Side-chain changes in a minibinder against a Sphingobium HPt domain-containing protein

The binder covered a largely helical surface of an HPt domain-containing protein from Sphingobium, where two stretches of the target chain presented a nonpolar patch bordered by charged residues. The 93-residue minibinder met it with a loop and its first helix. All structures, and every gain, loss or unchanged result described here, were computational estimates rather than measurements.

Target sequence: MNTLLDWTRALQNADGDEELLIELAGVFIDEGPEMMRQVRAAIDAQDAHELQRAAHSLKGSAHIFAASAATDAAFRLEAMGAEGNFKDAADGWSILRFEIDGLLAALKERVGGQRPDQARNEHNI

Starting binder sequence: MKKRAVINVEFIFDPEEGEVRPKVSLELYDPEKPEPMTINMSAKRPVKVSDPEALEKLEERVEEVVRIFKRFAEKLGFEVEVKVSRREKRRRR

Folding the sequences together gives this model.
């Protein structure tokens, strides 16, 4: 995950507040897989409005972390939803999956040693 | 025009499974942008309505996410509104 996440630029989006950015990353780590499922389901159902909505949400989330490749991939699917044109949706999904999976992995690595409540949960075994 | 944010908190009840699932979203309306930015969240695991400890943890998690979203939106200069609603998984019209 050496080039998918520019933490310095992501910090600028959170006005330099690293604790807030880590908390936002935790939310996205928890919810990103469901957001991806929603995009896939919209493509499978050829539901243009739902594709636009779900992809728009992923675009916003990727933008928080300055993940321009993921943001662009989400934007392309959002545009397909807005146009009702699913011709390239399978290719768009593959690119989006690659970029979002990479972003989630990078965020997990960054946050894995710094999530306060996750670091304390090992007593729950 | 002013920068506005809406945090939508929805609790979705599934009466067949006896479960509740939250859905939390943040919408950022920037007058200099043609479209709002949206972040959407759903809990992966619904909880049993018959389990008061799980319900309390679910509510605490929802409150935590709302606090995070609100702080983020406020740091970016958005005026924040929080909307809370409930619905059943199967709706009749």
């Amino acid at each position: 995950m050496n080039t998918l996440l520019d933490w310095t630029r992501a910090l600028q989006n959170a006005d330099g507040d690293e604790e807030l950015l880590i908390e936002l990353a935790g939310v996205f780590i928890d919810e990103g897989p469901e957001m991806m499922r929603q995009v896939r389901a919209a493509i499978d159902a050829q539901d243009a409005h739902e594709l636009q909505r779900a992809a728009h949400s992923l675009k916003g989330s990727a933008h928080i972390f300055a993940a321009s490749a993921a943001t662009d991939a989400a934007f392309r699917l959002e545009a397909m939803g807005a146009e009702g044109n699913f011709k390239d949706a399978a290719d768009g999904w593959s690119i989006l999956r690659f970029e979002i999976d990479g972003l989630l992995a990078a965020l997990k690595e960054r946050v894995g040693g710094q999530r306060p409540d996750q670091a304390r949960n090992e007593h729950n075994i | 025009m002013k920068k506005r944010a809406v945090i939508n908190v929805e609790f979705i009840f599934d009466p067949e499974e006896g479960e509740v699932r939250p859905k939390v979203s943040l919408e950022l309306y920037d007058p200099e942008k043609p479209e709002p930015m949206t972040i959407n969240m759903s809990a992966k695991r619904p909880v049993k309505v018959s389990d008061p400890e799980a319900l309390e943890k679910l509510e605490e998690r929802v409150e935590e996410v709302v606090r995070i979203f609100k702080r983020f939106a406020e740091k970016l200069g958005f005026e924040v509104e929080v909307k809370v609603s409930r619905r059943e998984k199967r709706r009749r019209r």

Each variant was built on, and compared with, the working design, meaning the best one up to that point. All changes were in the binder.

The first variant carried N40F/M41E in the loop, where N40 had only grazed the target and M41 had rested against target V27 and E31. It came out ahead in the prediction and became the working design. F40 lay against target R53 and S57, while E41 kept the methionine's partners despite sharing the charge of E31. The added aromatic surface may have outweighed that repulsion, but the two changes were not separated.

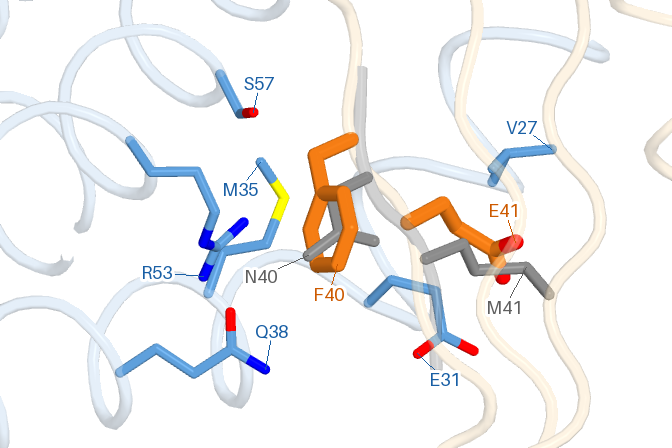
N40F/M41E near target V27, E31, R53 and S57, with old side chains gray, new ones orange and target residues blue. Here and below, any dashes link polar atoms that lie close in one sampled model; the description keeps to bonds found in a majority of the models.

I39L/K83E altered a loop residue touching target S61 and I64 and a third-strand residue with no steady contact. The prediction was level, and neither change was kept. L39 touched target G60 and I64, suggesting that one aliphatic side chain had simply stood in for another.

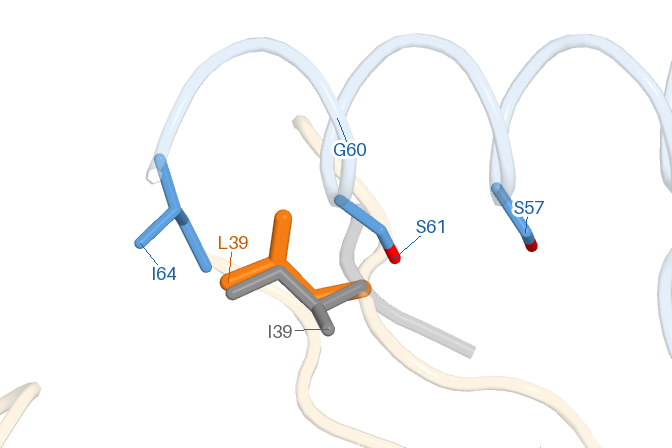
I39L beside target G60, S61 and I64.

In V24K/V65I, the second-strand V24 had lacked a steady partner, and helical V65 had just reached target V27. This variant finished ahead in the prediction, and both changes were carried forward. Binder K24 formed a salt bridge with target E31, I65 remained marginal, and F40 gained contact with target F65. Charge pairing was a plausible explanation, although the lysine was not tested alone.

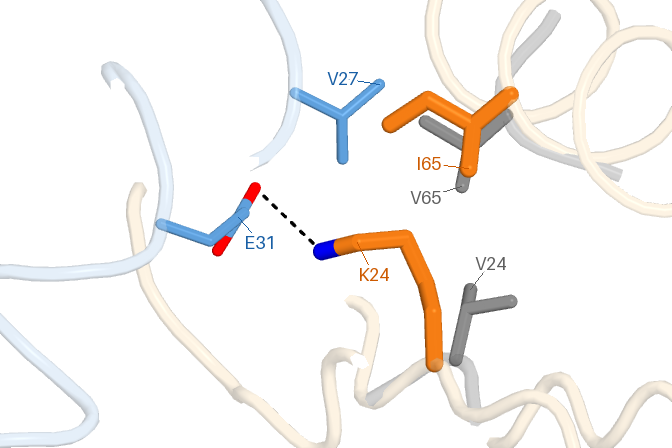
V24K/V65I with target V27 and E31.

I68K/R71N changed two helix residues. I68 had lain against target E23, L24 and V27, while R71 had touched target L20 and formed salt bridges with D17 and E23. The prediction put the variant far behind, and it was dropped. Both new side chains made only glancing contact, and binder F40 lost its packing against target S61 and I64. Losing nonpolar contact and two charge pairs together probably accounted for the fall.

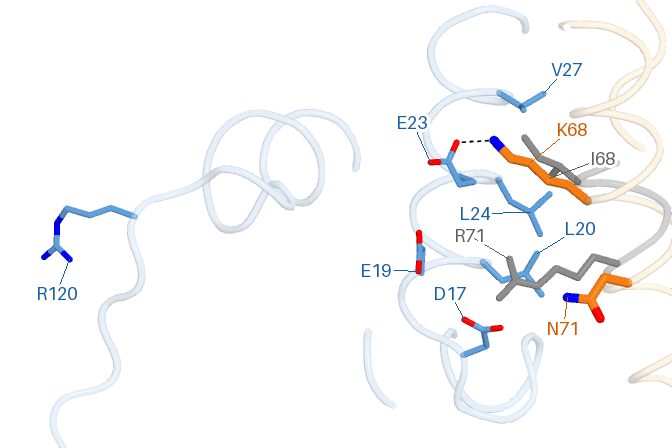
I68K/R71N with target D17, L20, E23, L24 and V27.

I39P replaced the loop isoleucine, which at this stage touched target G60 and I64. It came out ahead in the prediction and entered the working design. P39 contacted target G60, S61 and I64. Nearby, binder E35 gained contact with target H56, M37 with target I64, and T38 made a backbone hydrogen bond to target S57. Proline restricts backbone rotation, so it may have held the loop in a shape suited to this helix, as leucine could not.

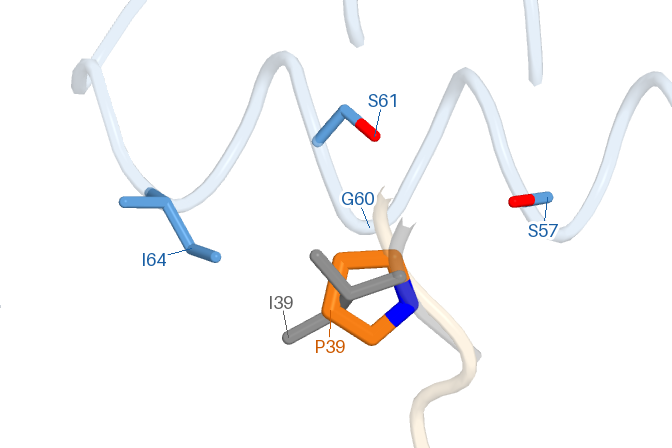
I39P beside target S57, G60, S61 and I64.

G18D/S42V combined a second-strand position lacking steady contact with a loop serine hydrogen-bonded to target E31. The result was a predicted tie, leaving the working design unchanged. Binder D18 found no partner, and V42 rested against target E31, E34 and M35. The new packing may have compensated for the lost hydrogen bond.

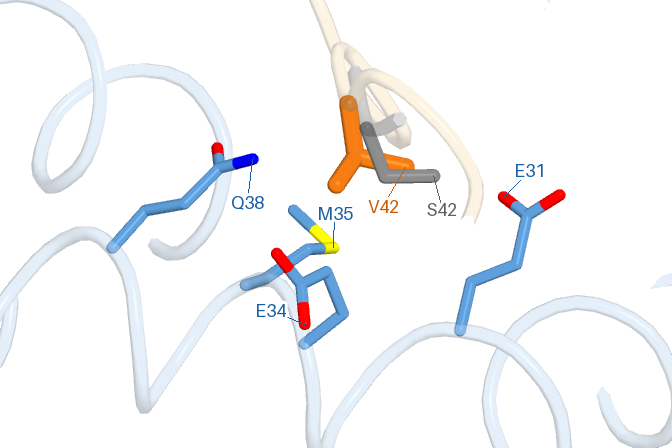
S42V with target E31, E34 and M35.

S42V/F69H replaced the same serine, the partner of target E31, along with a helix phenylalanine that touched target V27. This pair fell far behind in the prediction and was discarded. V42 touched only target E31, H69 lay against target L24 and V27, and binder E35 lost contact with target H56. Because the preceding variant had tolerated V42, the likelier cause was a polar histidine ring placed against nonpolar side chains.

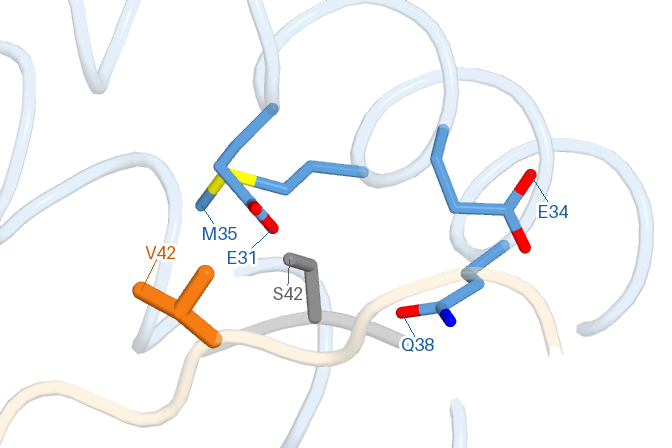
The S42V change of S42V/F69H, near target E31, E34 and M35.

F72S removed a helix phenylalanine that contacted target L20, L24 and I64. The variant trailed far behind in the prediction and was not kept. Serine still reached the two leucines but not I64. The large ring apparently served to span both stretches of the target and cover the nonpolar surface between them.

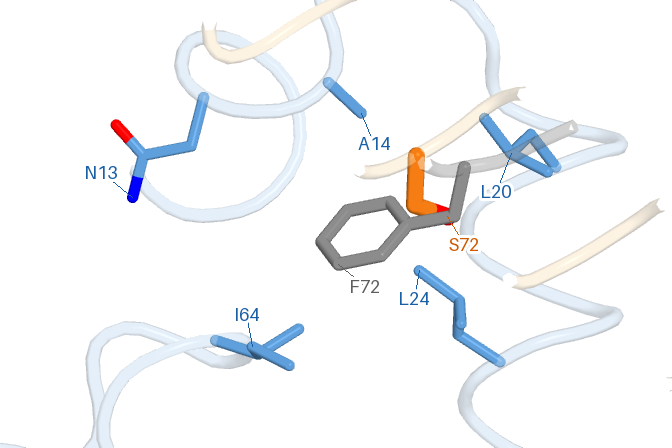
F72S with target L20, L24 and I64.

In S42V/K44A, both original loop residues had contacted target E31, the serine through a hydrogen bond. The prediction placed it level with the working design, which was retained. V42 touched target E31, E34 and M35, while A44 had no steady contact. The lysine's contact therefore seemed dispensable.

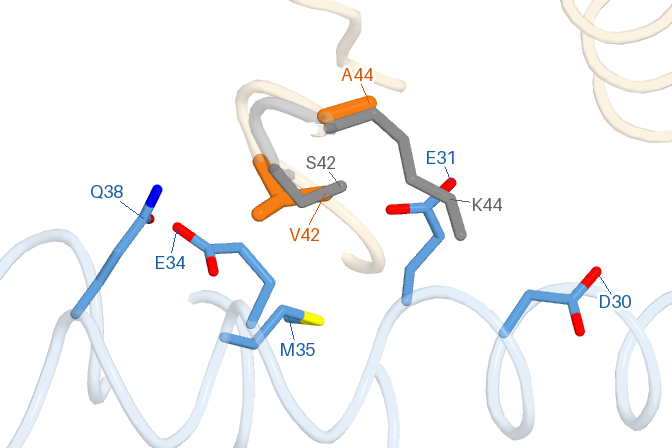
S42V/K44A near target D30, E31, E34 and M35.

L58M changed a helix residue with no steady target contact. It came out even in the prediction and was not adopted. Methionine also found no partner, as might be expected of a conservative exchange away from the interface.

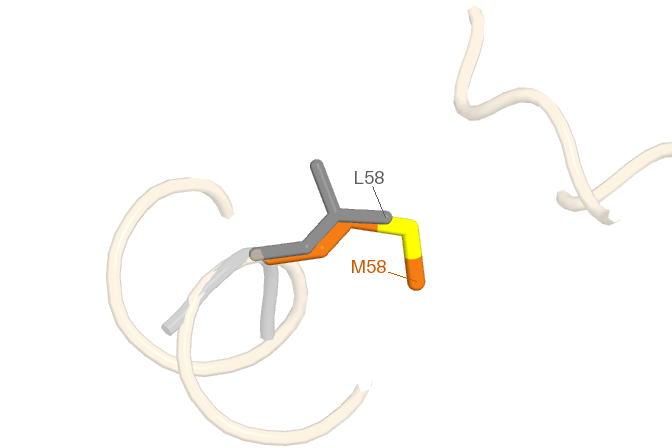
L58M, with no target residue close enough to be drawn.

P36Y/L76Y replaced a loop proline whose backbone hydrogen-bonded to target H56 and a helix leucine that brushed target N13 and D15. The prediction left it far behind, and both original residues stayed. Y76 touched target N13 and hydrogen-bonded to its backbone, but Y36 had no steady contact, and binder E35, M37 and P39 each lost a contact. Disturbance of the loop may have outweighed anything gained on the helix, though neither change was isolated.

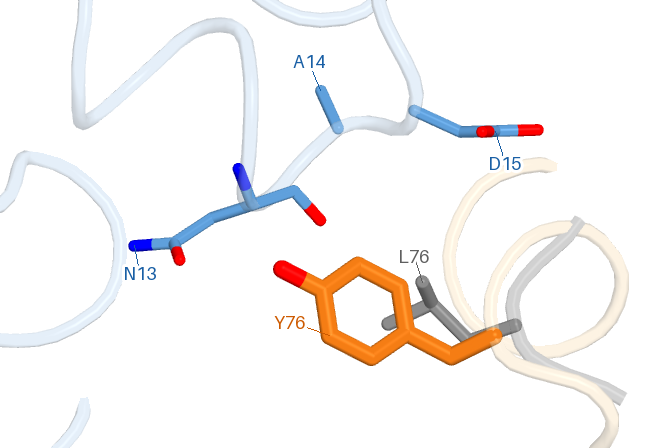
L76Y beside target N13, A14 and D15.

S42V was then made alone, removing the hydroxyl of the serine that bonded to target E31. It was neither ahead nor behind in the prediction, and serine was kept. Valine again met target E31, E34 and M35. This supported an even trade at position 42 and pointed further to F69H as the source of the loss with S42V/F69H.

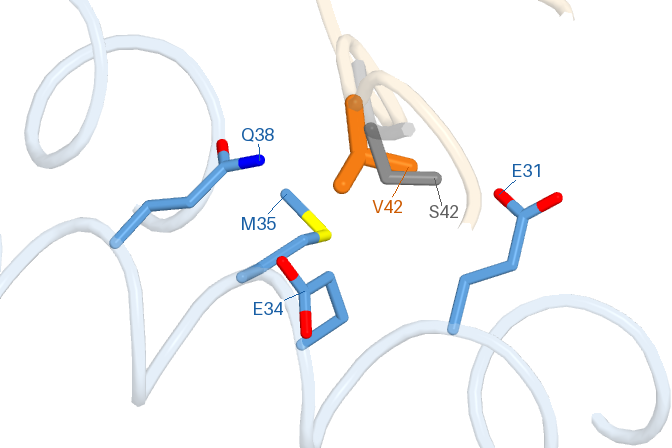
S42V alone, with target E31, E34, M35 and Q38.

P39S/K75H altered both loop and helix. P39 had rested on target G60, S61 and I64, and K75 had touched target D15, D17 and L20, forming a salt bridge with D17. The variant ended far behind in the prediction and was set aside. S39 hydrogen-bonded to the backbone of target G60, but binder M37 and T38 lost the contacts gained with proline. H75 kept the lysine's neighbors, with a hydrogen bond replacing the salt bridge. A looser loop, weaker charge pairing or both could have been responsible.

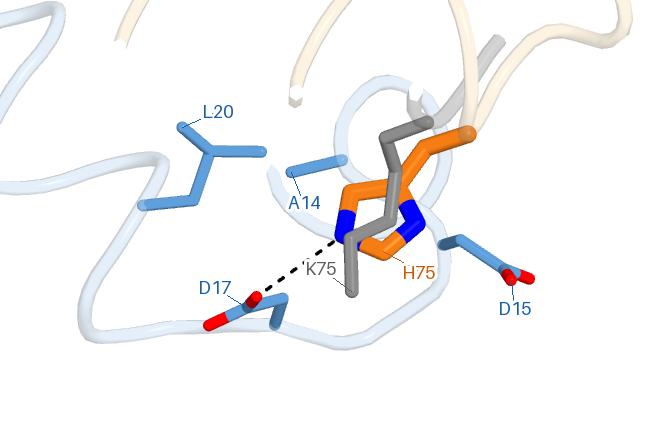
K75H with target D15, D17 and L20.

K44L exchanged the loop lysine lying against target E31. The prediction showed essentially no difference, and the working design stood. Leucine only skimmed E31, consistent with the earlier tolerance of alanine here.

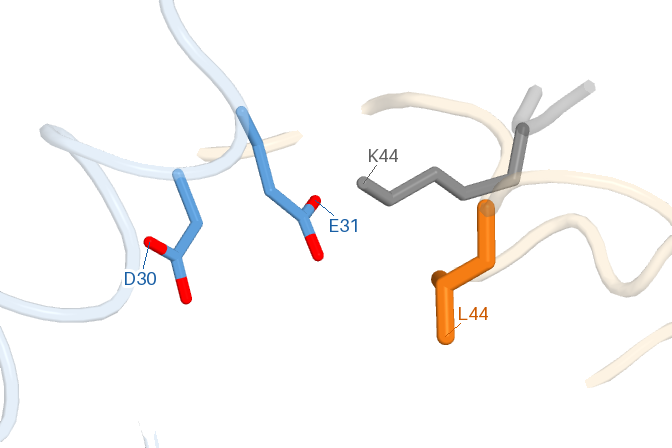
K44L near target D30 and E31.

F40S/F72Y changed two aromatic residues. By now the loop's F40 sat among target L24, V27, F28, S61, I64 and F65, with backbone hydrogen bonds to S57 and S61, while helical F72 touched target L20, L24 and I64. The variant came out far behind in the prediction and was dropped. Y72 preserved the phenylalanine's partners, whereas S40 scarcely reached the target and binder M37 and P39 lost contacts. Removal of the F40 ring was the likelier cause, although a cost from the tyrosine hydroxyl could not be excluded.

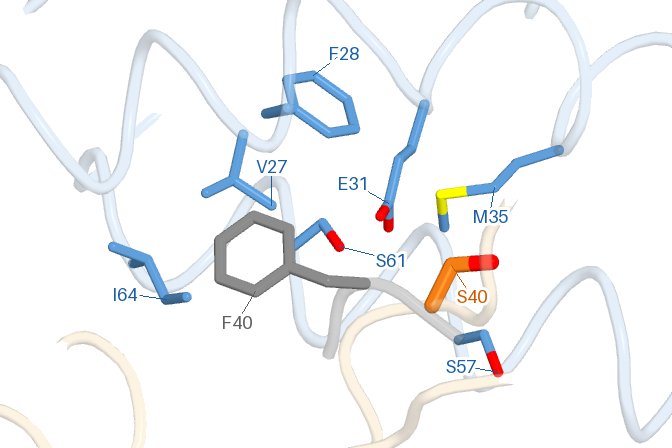
F40S with target V27, F28, S57, S61 and I64.

E35T/K44W involved two loop residues. E35 had touched target H56 and formed a salt bridge with K59 while lying near the like-charged E78, and binder K44 had touched target E31. The variant drew level in the prediction and was not carried forward. T35 only brushed target H56, and W44 lay against target E31 and hydrogen-bonded to it. Relief of repulsion, or the tryptophan's contact, may have offset the lost salt bridge.

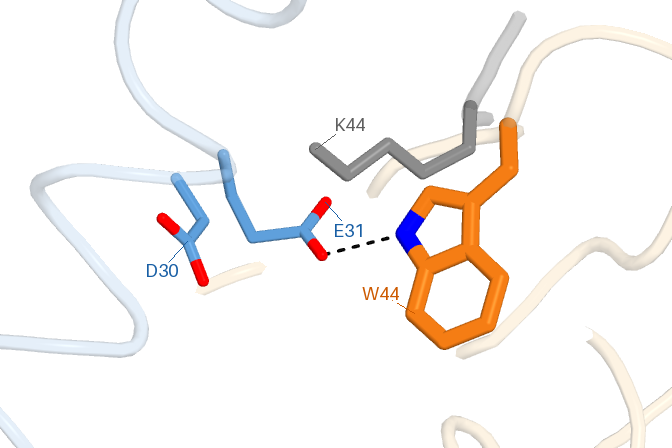
K44W beside target D30 and E31.

The best design overall carried V24K/I39P/N40F/M41E/V65I. It came out far ahead of the starting design in the prediction, with a confidently modelled interface.

Final binder sequence: MKKRAVINVEFIFDPEEGEVRPKKSLELYDPEKPEPMTPFESAKRPVKVSDPEALEKLEERVEEIVRIFKRFAEKLGFEVEVKVSRREKRRRR

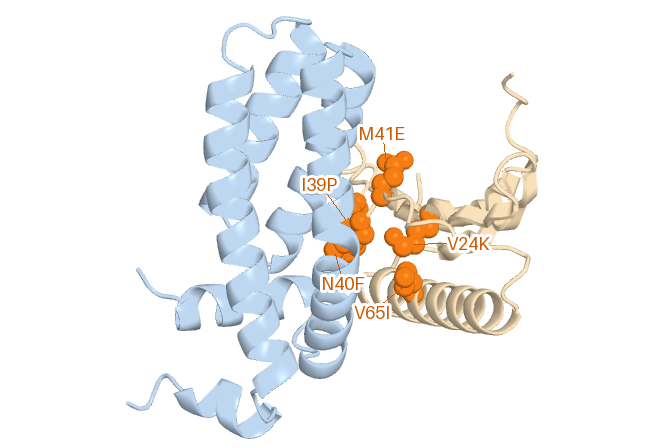
The final complex, with the target pale blue, the binder pale orange and side chains differing from the start as orange spheres.

The predictions favored a binder that covered the nonpolar patch around target L24, V27 and I64 from both loop and helix. In the loop, this meant proline at 39 and a large aromatic residue at 40, with P36 retained and backbone hydrogen bonds to target H56, S57 and S61. On the helix, it meant hydrophobic I68, F69 and F72. Around the patch, the favored design paired binder K24 with target E31, R71 and K75 with target D17, and E41 with target R53. Single changes supported P39 and F72 directly, whereas the other preferences rested on paired changes. Binder positions 35, 42, 44 and 58 tolerated the replacements tried, without gain. The predictions disfavored variants that put small or polar side chains on the nonpolar patch, gave up the helix's salt bridges to target D17, or replaced the loop prolines at 36 or 39.